# Study guide: a two-helix face against a bacterial antitoxin

The target is an antitoxin subunit of a bacterial toxin-antitoxin system, and the binder is a 94-residue minibinder. Antitoxins of such systems hold a partner toxin in check.

Target sequence: MKQQKDYIELLSNELKLLENSVATFVASCEKCKKIGLKKDYNFEELESFDSLTSKFARTSDIFTQKILKTIFFILRENTITFIDKVNLAEKLCLITSADDLIEIRDLRNLIAHEYIPENIIGLFQDIFNLSESLLKSIEMTKTYCLSFFSEK

Starting design: NEIEREVEIMRERLEDQIDEAEFAADIMRARAKAKKDNKKLKRDLEEAIELLMEMEELMFEAETEKDLEKAMKLLNKLQEKMEKFWEIVEKASK

Co-folded model of the target and the binder:
């Protein structure tokens, strides 16, 4: 019933969402890296890191739950669960590491379900470490997606 | 417009629920690997996976459907399968 071109159009729209989310996430990363990991933060600095956690979760959700999911649907791959998706993505060189994306999902779930004031420095360090893998995986996948938009 | 807003709200809610269902299915698969002799758990996992596949197909069909009334019907069918999915998962966790 649905044409493959309809799914490719969906992917194009999702990539636009991803680009916007990545832009704000990268800006937040740069701001928070200038603040650095410290023992004490003022209110404005805590607000900046709160924004960072929100943008990390949003960017990771768009990438894994929209982009990768739609790509595999277009490829007619039966990637049913998150673990299935990241394992195949690693095999196809769309991401840096399935283990990293699982850690990103676990951190995203922690952000979404809990307020975490006690180990805030650890949370921020985890986001900084995983953000490099997330952003690199996004670039690898965006490069792959160019193959869907090439036409005669 | 009222139906366009209703479709968007329901779509967003069900997307979040599908993400939760995927996580639950990964956990259930891990339990089935640990208890290889539990035929009921293995059968429940297979049924849950099939429901998840059907829900994801319905979501993609709804997201690419231009007729908003048809899109809403697809999302309602998805919600019915989601209820069955959680019944299986809750039963299997006892």

Everything below, structures and outcomes alike, is a structure model's prediction; nobody has measured binding.

The starting design meets the target through two helices. Helix 1 is mostly charged there. The binder's E15 pairs with the target's K66, D19 with K69, E22 with K69 and K85, and R29 with D84, while D26 hydrogen-bonds to T81 and the backbone of I83. F23, on the same helix, lies against R105. Helix 2 is greasier: I49, L52 and M53 rest on the target's I80, and F60 sits against L10, K69, T70 and F73. Near its end, E63 is close to the target's E14, a like charge, and T64 touches D6 and Y7.

Each variant is compared with the reference, meaning the best design so far. An edit is carried forward only when its variant becomes the new reference.

## E22S

Binder residue E22, on helix 1, becomes serine in the starting design. Does the shorter, uncharged side chain serve as well?

Result: Predicted binding is weaker, and the reference stays as it was. E22 hydrogen-bonds to the target's Q65, forms salt bridges with K69 and K85, and rests on T81. The model gives no reliable placement for the variant, so new contacts cannot be read. Serine has no charge to offer the two lysines, which may be part of the cost.

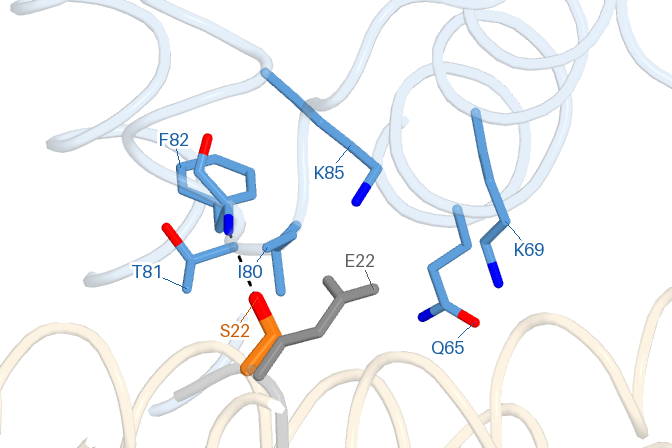
Close-up of E22S with target residues Q65, K69, I80, T81, F82 and K85; the old side chain is gray, the new one orange and the target blue. Throughout, dashed lines are the polar contacts of just the one model drawn; the text goes by what most predictions agree on, which may be fewer bonds.

## A25T

A25, also on helix 1, becomes threonine. What does a slightly larger side chain do here?

Result: The edit is predicted to be harmless, with no clear gain, so it is not carried forward. A25 only grazes the target's T81, whereas T25 rests against it more fully. E22 also gains a hydrogen bond to the backbone of F82. The added contact is probably too small to matter much.

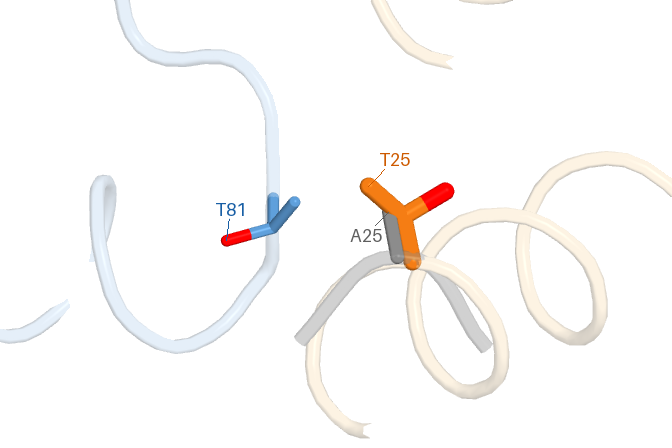
Close-up of A25T with target residue T81.

## E65K

E65 lies in the loop after helix 2. What if its charge is reversed to lysine?

Result: Computed binding goes down, and the starting design remains the reference. E65 has no steady contact with the target, and the variant has no dependable placement. The contacts therefore leave the loss unexplained.

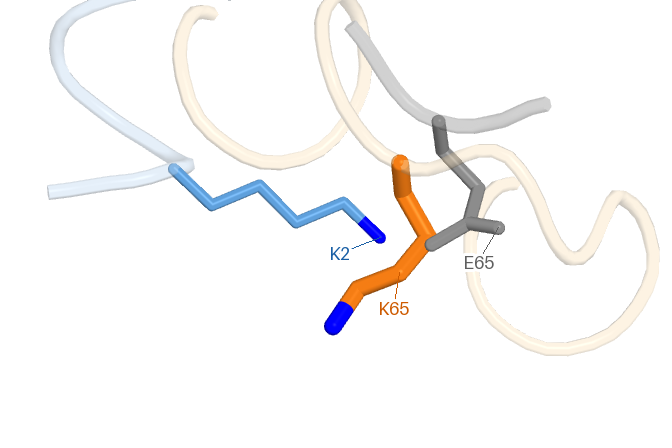
Close-up of E65K with target residue K2.

## E20N

E20, on helix 1, becomes asparagine, which is close in size but uncharged. Is the charge dispensable?

Result: This variant is predicted to bind much worse, and the edit is dropped. In the reference, E20 makes only slight contact with the target's H113. The model cannot place the variant reliably, and losing one slight contact does not account for so large a drop.

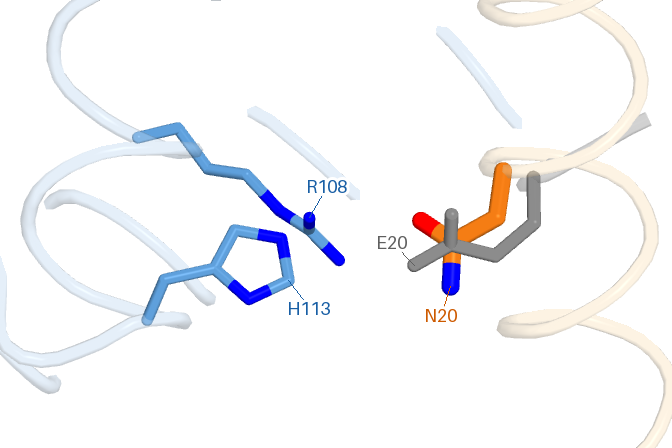
Close-up of E20N with target residues R108 and H113.

## F23W

F23, on helix 1, becomes tryptophan, a larger aromatic. Does the extra size help?

Result: Predicted binding is stronger, so F23W is carried forward and its variant becomes the reference. F23 touches only R105 of the target; W23 keeps that contact and adds F82. D19 gains a backbone hydrogen bond to R105, and the side chain of D26 gains one to the backbone of F82. In exchange, D19 and E22 lose their hydrogen bonds to Q65. The wider aromatic surface plausibly explains the gain.

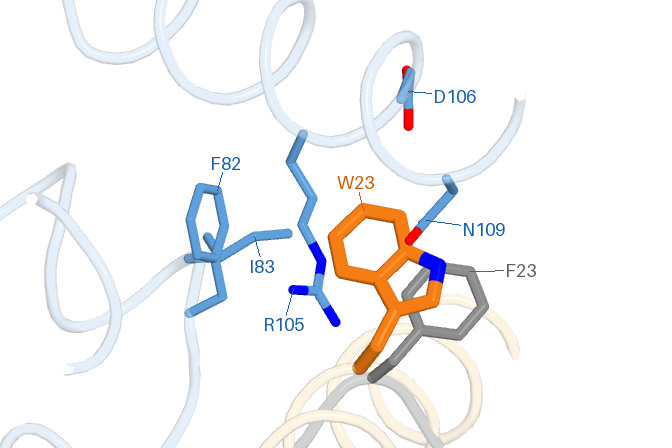
Close-up of F23W with target residues F82, I83, R105, D106 and N109.

## E22S beside W23

The serine edit at position 22 returns, now in the reference carrying W23. Does the new neighbor change the answer?

Result: The edit is predicted to be harmless this time, though it brings no improvement and is not kept. E22's salt bridges with the target's K69 and K85 disappear, as does its contact with T81, while S22 hydrogen-bonds to the backbone of F82. E15 takes up a salt bridge with K69 as D19 gives one up, and D19 pairs with R105 instead. Nearby acids may be making up for the missing charge.

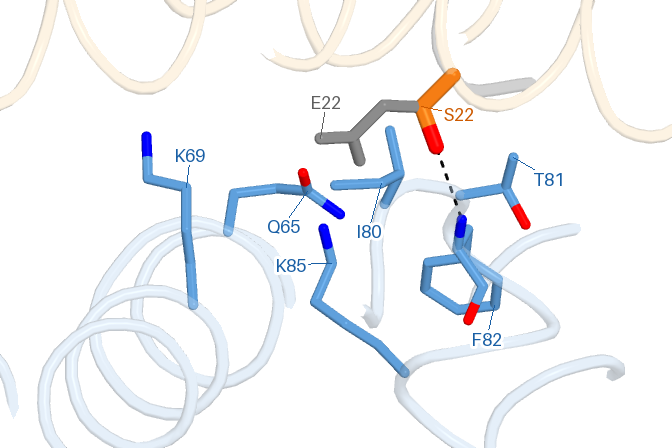
Close-up of E22S in the W23 reference with target residues Q65, K69, I80, T81, F82 and K85.

## E20D beside W23

E20 becomes aspartate, which keeps the charge on a shorter side chain. Is charge alone enough?

Result: The predicted effect is negative, and the reference is unchanged. E20 forms a salt bridge with the target's R108, but D20 makes no steady contact. D19's backbone hydrogen bond to R105 and D26's bond to the backbone of F82 also vanish. The shorter side chain may fall short of the arginine.

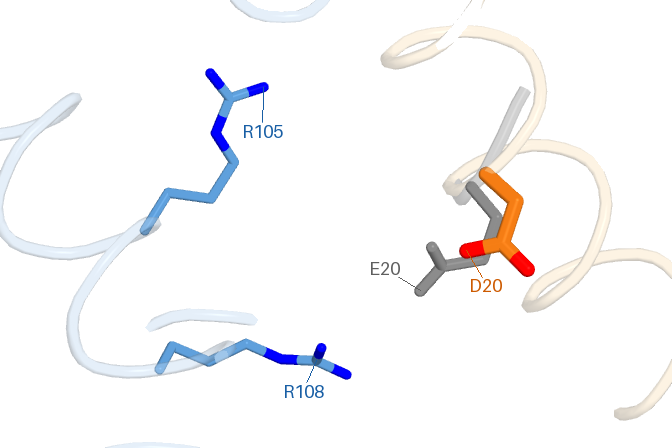
Close-up of E20D with target residues R105 and R108.

## E65Q

The loop residue E65 becomes glutamine, similar in size but neutral. How does the variant fare?

Result: It is predicted to bind worse, so E65 stays. In this reference E65 has a salt bridge with the target's K2, and Q65 of the binder has no steady contact. W23 also loses its contact with F82, and D26 its hydrogen bond to that residue's backbone. A neutral side chain cannot pair with K2's charge, which may contribute.

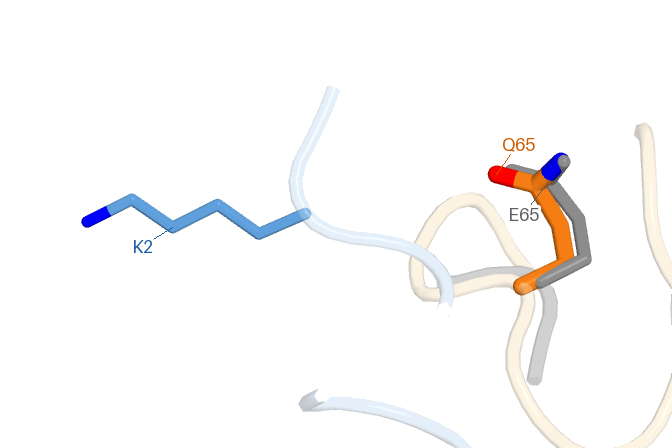
Close-up of E65Q with target residue K2.

## D19G and F60M

Two edits arrive together: D19 on helix 1 becomes glycine, and F60 on helix 2 becomes methionine. What does the pair do?

Result: Computed binding goes up by a large margin, and both edits are carried forward. D19 gives up its contact with the target's Q65 and its salt bridge with K69, but the backbone hydrogen bond to R105 survives at G19. M60 keeps F60's contacts with L10, K69, T70 and F73 and adds Y7. E15 gains a salt bridge with K69, while E22 loses its own. Methionine's nonpolar side chain appears to suit this patch, but the gain cannot be divided between the edits.

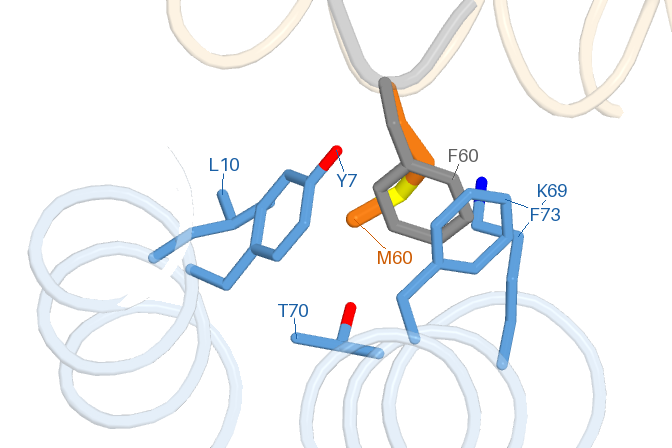
Close-up of F60M with target residues Y7, L10, K69, T70 and F73.

## E15Y and R29S

Two helix 1 residues change at once: E15 becomes tyrosine and R29 becomes serine. Can the interface spare both charges?

Result: Predicted binding is weaker, and neither edit is kept. E15 rests on the target's K66 and pairs with K66 and K69; Y15 retains only the contact with K66. R29's salt bridge with D84 goes, and S29 touches nothing steadily. W23 trades F82 for N109, and G19 loses its backbone bond to R105. Lost charge pairing may contribute, but this variant cannot say which edit is responsible.

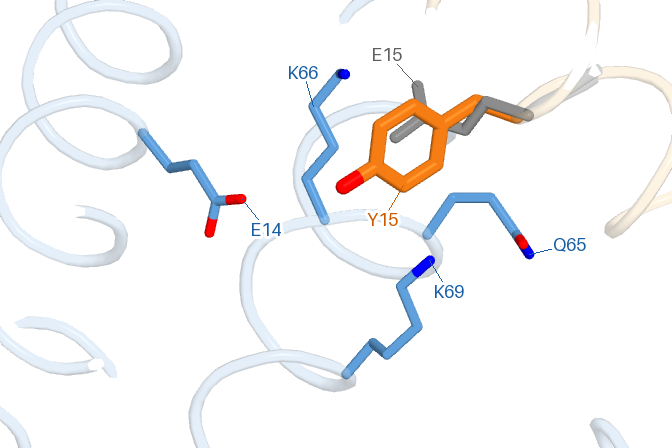
Close-up of E15Y with target residues E14, Q65, K66 and K69.

## E15F

E15 becomes phenylalanine, with R29 left in place. Does an aromatic work here on its own?

Result: Predicted binding is about level with the reference, so E15 is retained. F15 gives up the salt bridges with the target's K66 and K69 but lies against D61, Q65 and K66. E56 loses its contact with F73 and its salt bridge with K85. The broader contact of the ring may offset the missing charge.

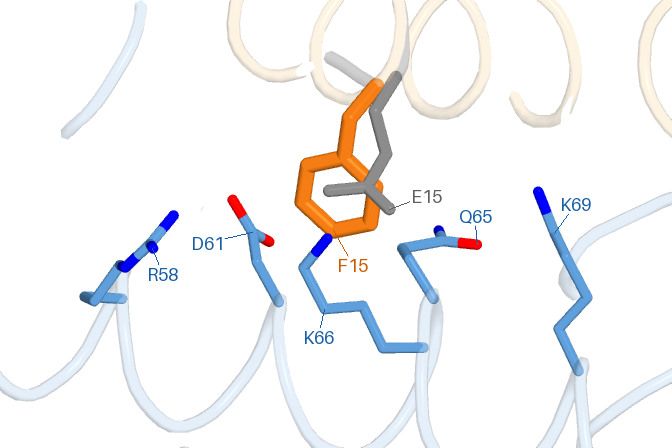
Close-up of E15F with target residues R58, D61, Q65, K66 and K69.

## E63K

E63, on helix 2, switches from negative to positive. Does lysine suit its surroundings?

Result: The variant is predicted to bind better, and E63K joins the reference. Both side chains rest on the target's L10, but K63 adds a salt bridge with E14, despite also lying near the like-charged K66. E20 gains a salt bridge with R105 and E22 one with K69, while E15 loses its own with K69. Attraction to the target's E14 is a likely reason for the gain.

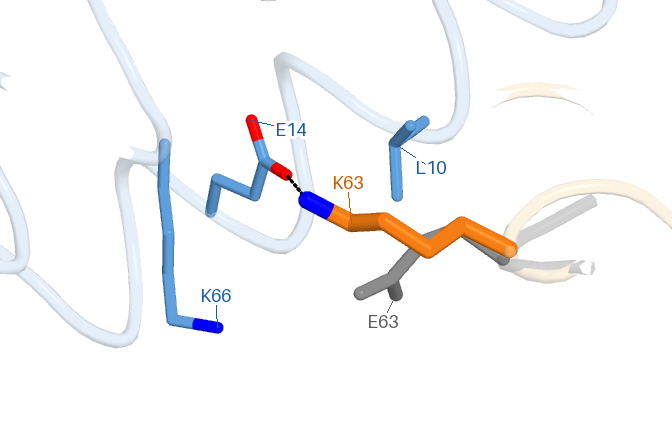
Close-up of E63K with target residues L10, E14 and K66.

## G19Y

G19, on helix 1, becomes tyrosine, the bulkiest side chain yet tried there. Do more contacts mean better binding?

Result: The predicted effect is negative, and G19 stays. G19 barely meets the target's Q65 and R105. Y19 hydrogen-bonds to the target's T64, lies against Q65, F82, R105 and R108, and makes a backbone hydrogen bond to R105. D16 exchanges a salt bridge with R108 for a hydrogen bond to Q65. This longer list of contacts does not explain the weaker prediction.

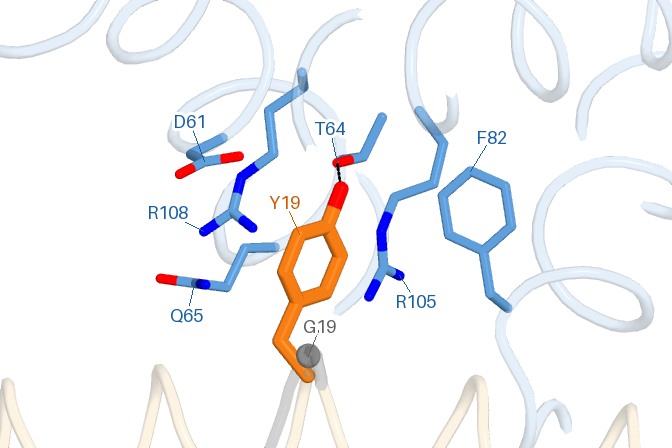
Close-up of G19Y with target residues D61, T64, Q65, F82, R105 and R108.

## M53Q and T64I

Two helix 2 residues change together: M53 becomes glutamine and T64 becomes isoleucine. Does the pair shift the balance?

Result: Together the edits are predicted to be harmless, and neither is carried forward. Q53 still rests on the target's I80. I64 keeps T64's contacts with D6, Y7 and L10 and adds Q3. Elsewhere, D16 loses its salt bridge with R108 and E20 its own with R105, which may cancel any benefit from the added contact.

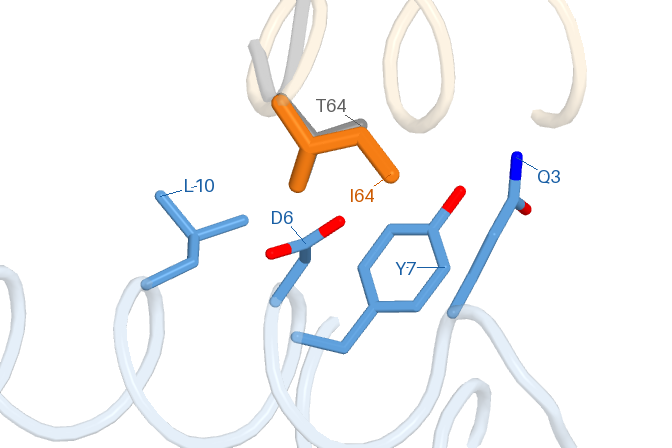
Close-up of T64I with target residues Q3, D6, Y7 and L10.

## M53Q

M53Q is now made alone. Does the greasy methionine matter at this spot?

Result: Computed binding hardly moves, and M53 remains in the reference. Both side chains rest on the target's I80, and E57 gains a contact with F73. Glutamine is similar in size to methionine, which may be why the swap is tolerated despite its polarity.

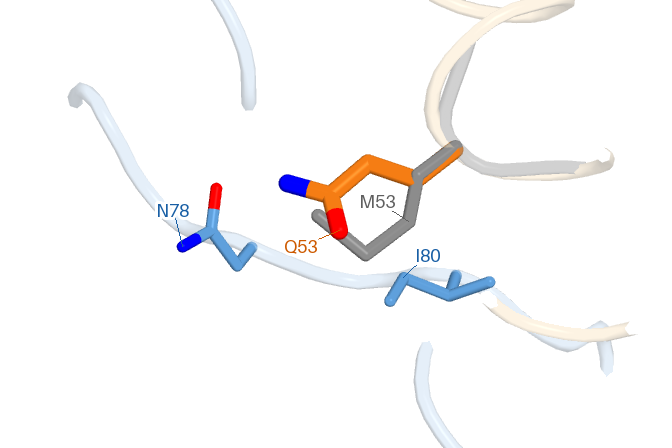
Close-up of M53Q with target residues N78 and I80.

## E20D beside G19, M60 and K63

The aspartate edit at position 20 is repeated in the current reference. Is the shorter acid still a problem?

Result: No real change is predicted, and E20 is kept. Here both E20 and D20 form salt bridges with the target's R105 and R108, and W23 gains a contact with I102. Preserving the charge pairing probably accounts for the tolerance.

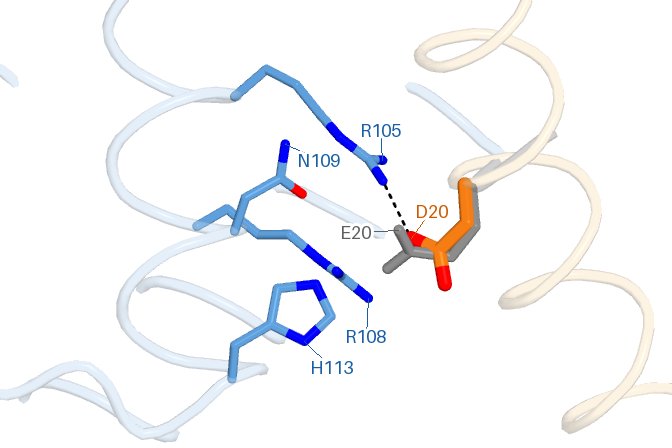
Close-up of E20D in the later reference with target residues R105, R108, N109 and H113.

## E56K

E56, on helix 2, becomes lysine. What follows from reversing this charge?

Result: Predicted binding is far weaker, and the edit is rejected. E56 lies against the target's K69, whereas the side chain of K56 hydrogen-bonds to the backbone of T79 and I80. E15 loses its contact with K66, D16 its salt bridge with R108, and E22 its hydrogen bond to Q65. Placing a positive charge near the target's lysines is a plausible cause, and the new hydrogen bonds do not make up for it.

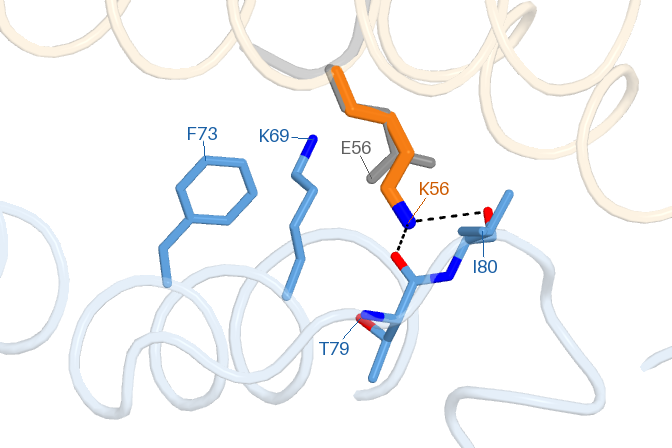
Close-up of E56K with target residues K69, F73, T79 and I80.

## E20P

E20 becomes proline, an uncharged residue. Can the helix 1 position do without its acid now?

Result: The edit is predicted to be harmful, so E20 stays. Its salt bridges with the target's R105 and R108 are lost, and P20 makes no steady contact. D26 picks up a salt bridge with R105, but D16 loses its own with R108. Proline cannot replace the missing negative charge, a probable part of the loss.

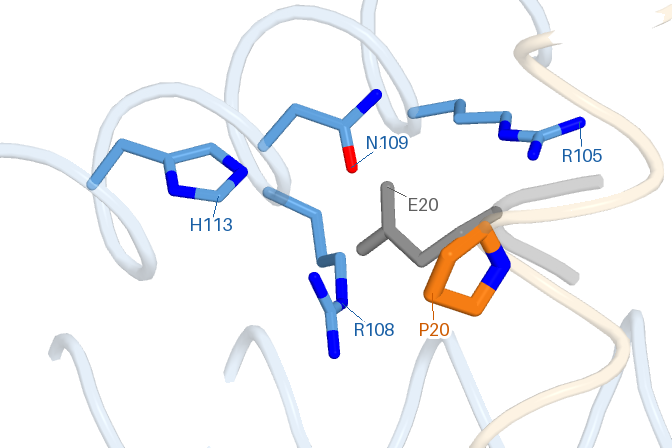
Close-up of E20P with target residues R105, R108, N109 and H113.

## The best design

The best design overall is the reference carrying F23W, D19G, F60M and E63K. It is predicted to bind far better than the starting design, and the model is confident of its interface.

Final design: NEIEREVEIMRERLEDQIGEAEWAADIMRARAKAKKDNKKLKRDLEEAIELLMEMEELMMEAKTEKDLEKAMKLLNKLQEKMEKFWEIVEKASK

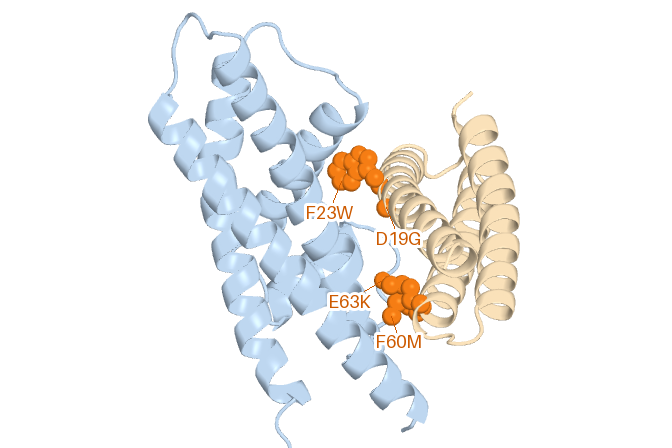
The whole final complex, with the target pale blue, the binder pale orange and the side chains that differ from the start shown as orange spheres.

## What this target wants from a binder

The predictions favor acids on helix 1 facing the target's basic residues. E20 is the clearest case: asparagine and proline are both predicted to be harmful, while aspartate is harmless only in the reference where it keeps its salt bridges with R105 and R108. E22 can pair with K69 and K85, yet serine there is costly beside F23 and tolerated beside W23. At position 15, phenylalanine can stand in for glutamate; tyrosine was tried only alongside R29S, so its own effect is unknown, as is that of losing R29.

At position 23 a large aromatic is favored, with tryptophan ahead of phenylalanine as it reaches F82 as well as R105. Position 19 looks better small than filled with tyrosine, though glycine's advantage over aspartate was never separated from F60M. Methionine at 60 suits the patch formed by Y7, T70 and F73, with the same doubt.

On helix 2, position 53 accepts methionine or glutamine against I80, and position 63 favors lysine, near the target's E14. Position 56 should not become lysine, close to K69. In the loop, glutamate at 65 is predicted to be better than lysine or glutamine, although its contact with K2 is not always present. Overall, the predictions favor matching charge to each local patch over simply adding contacts, as G19Y shows.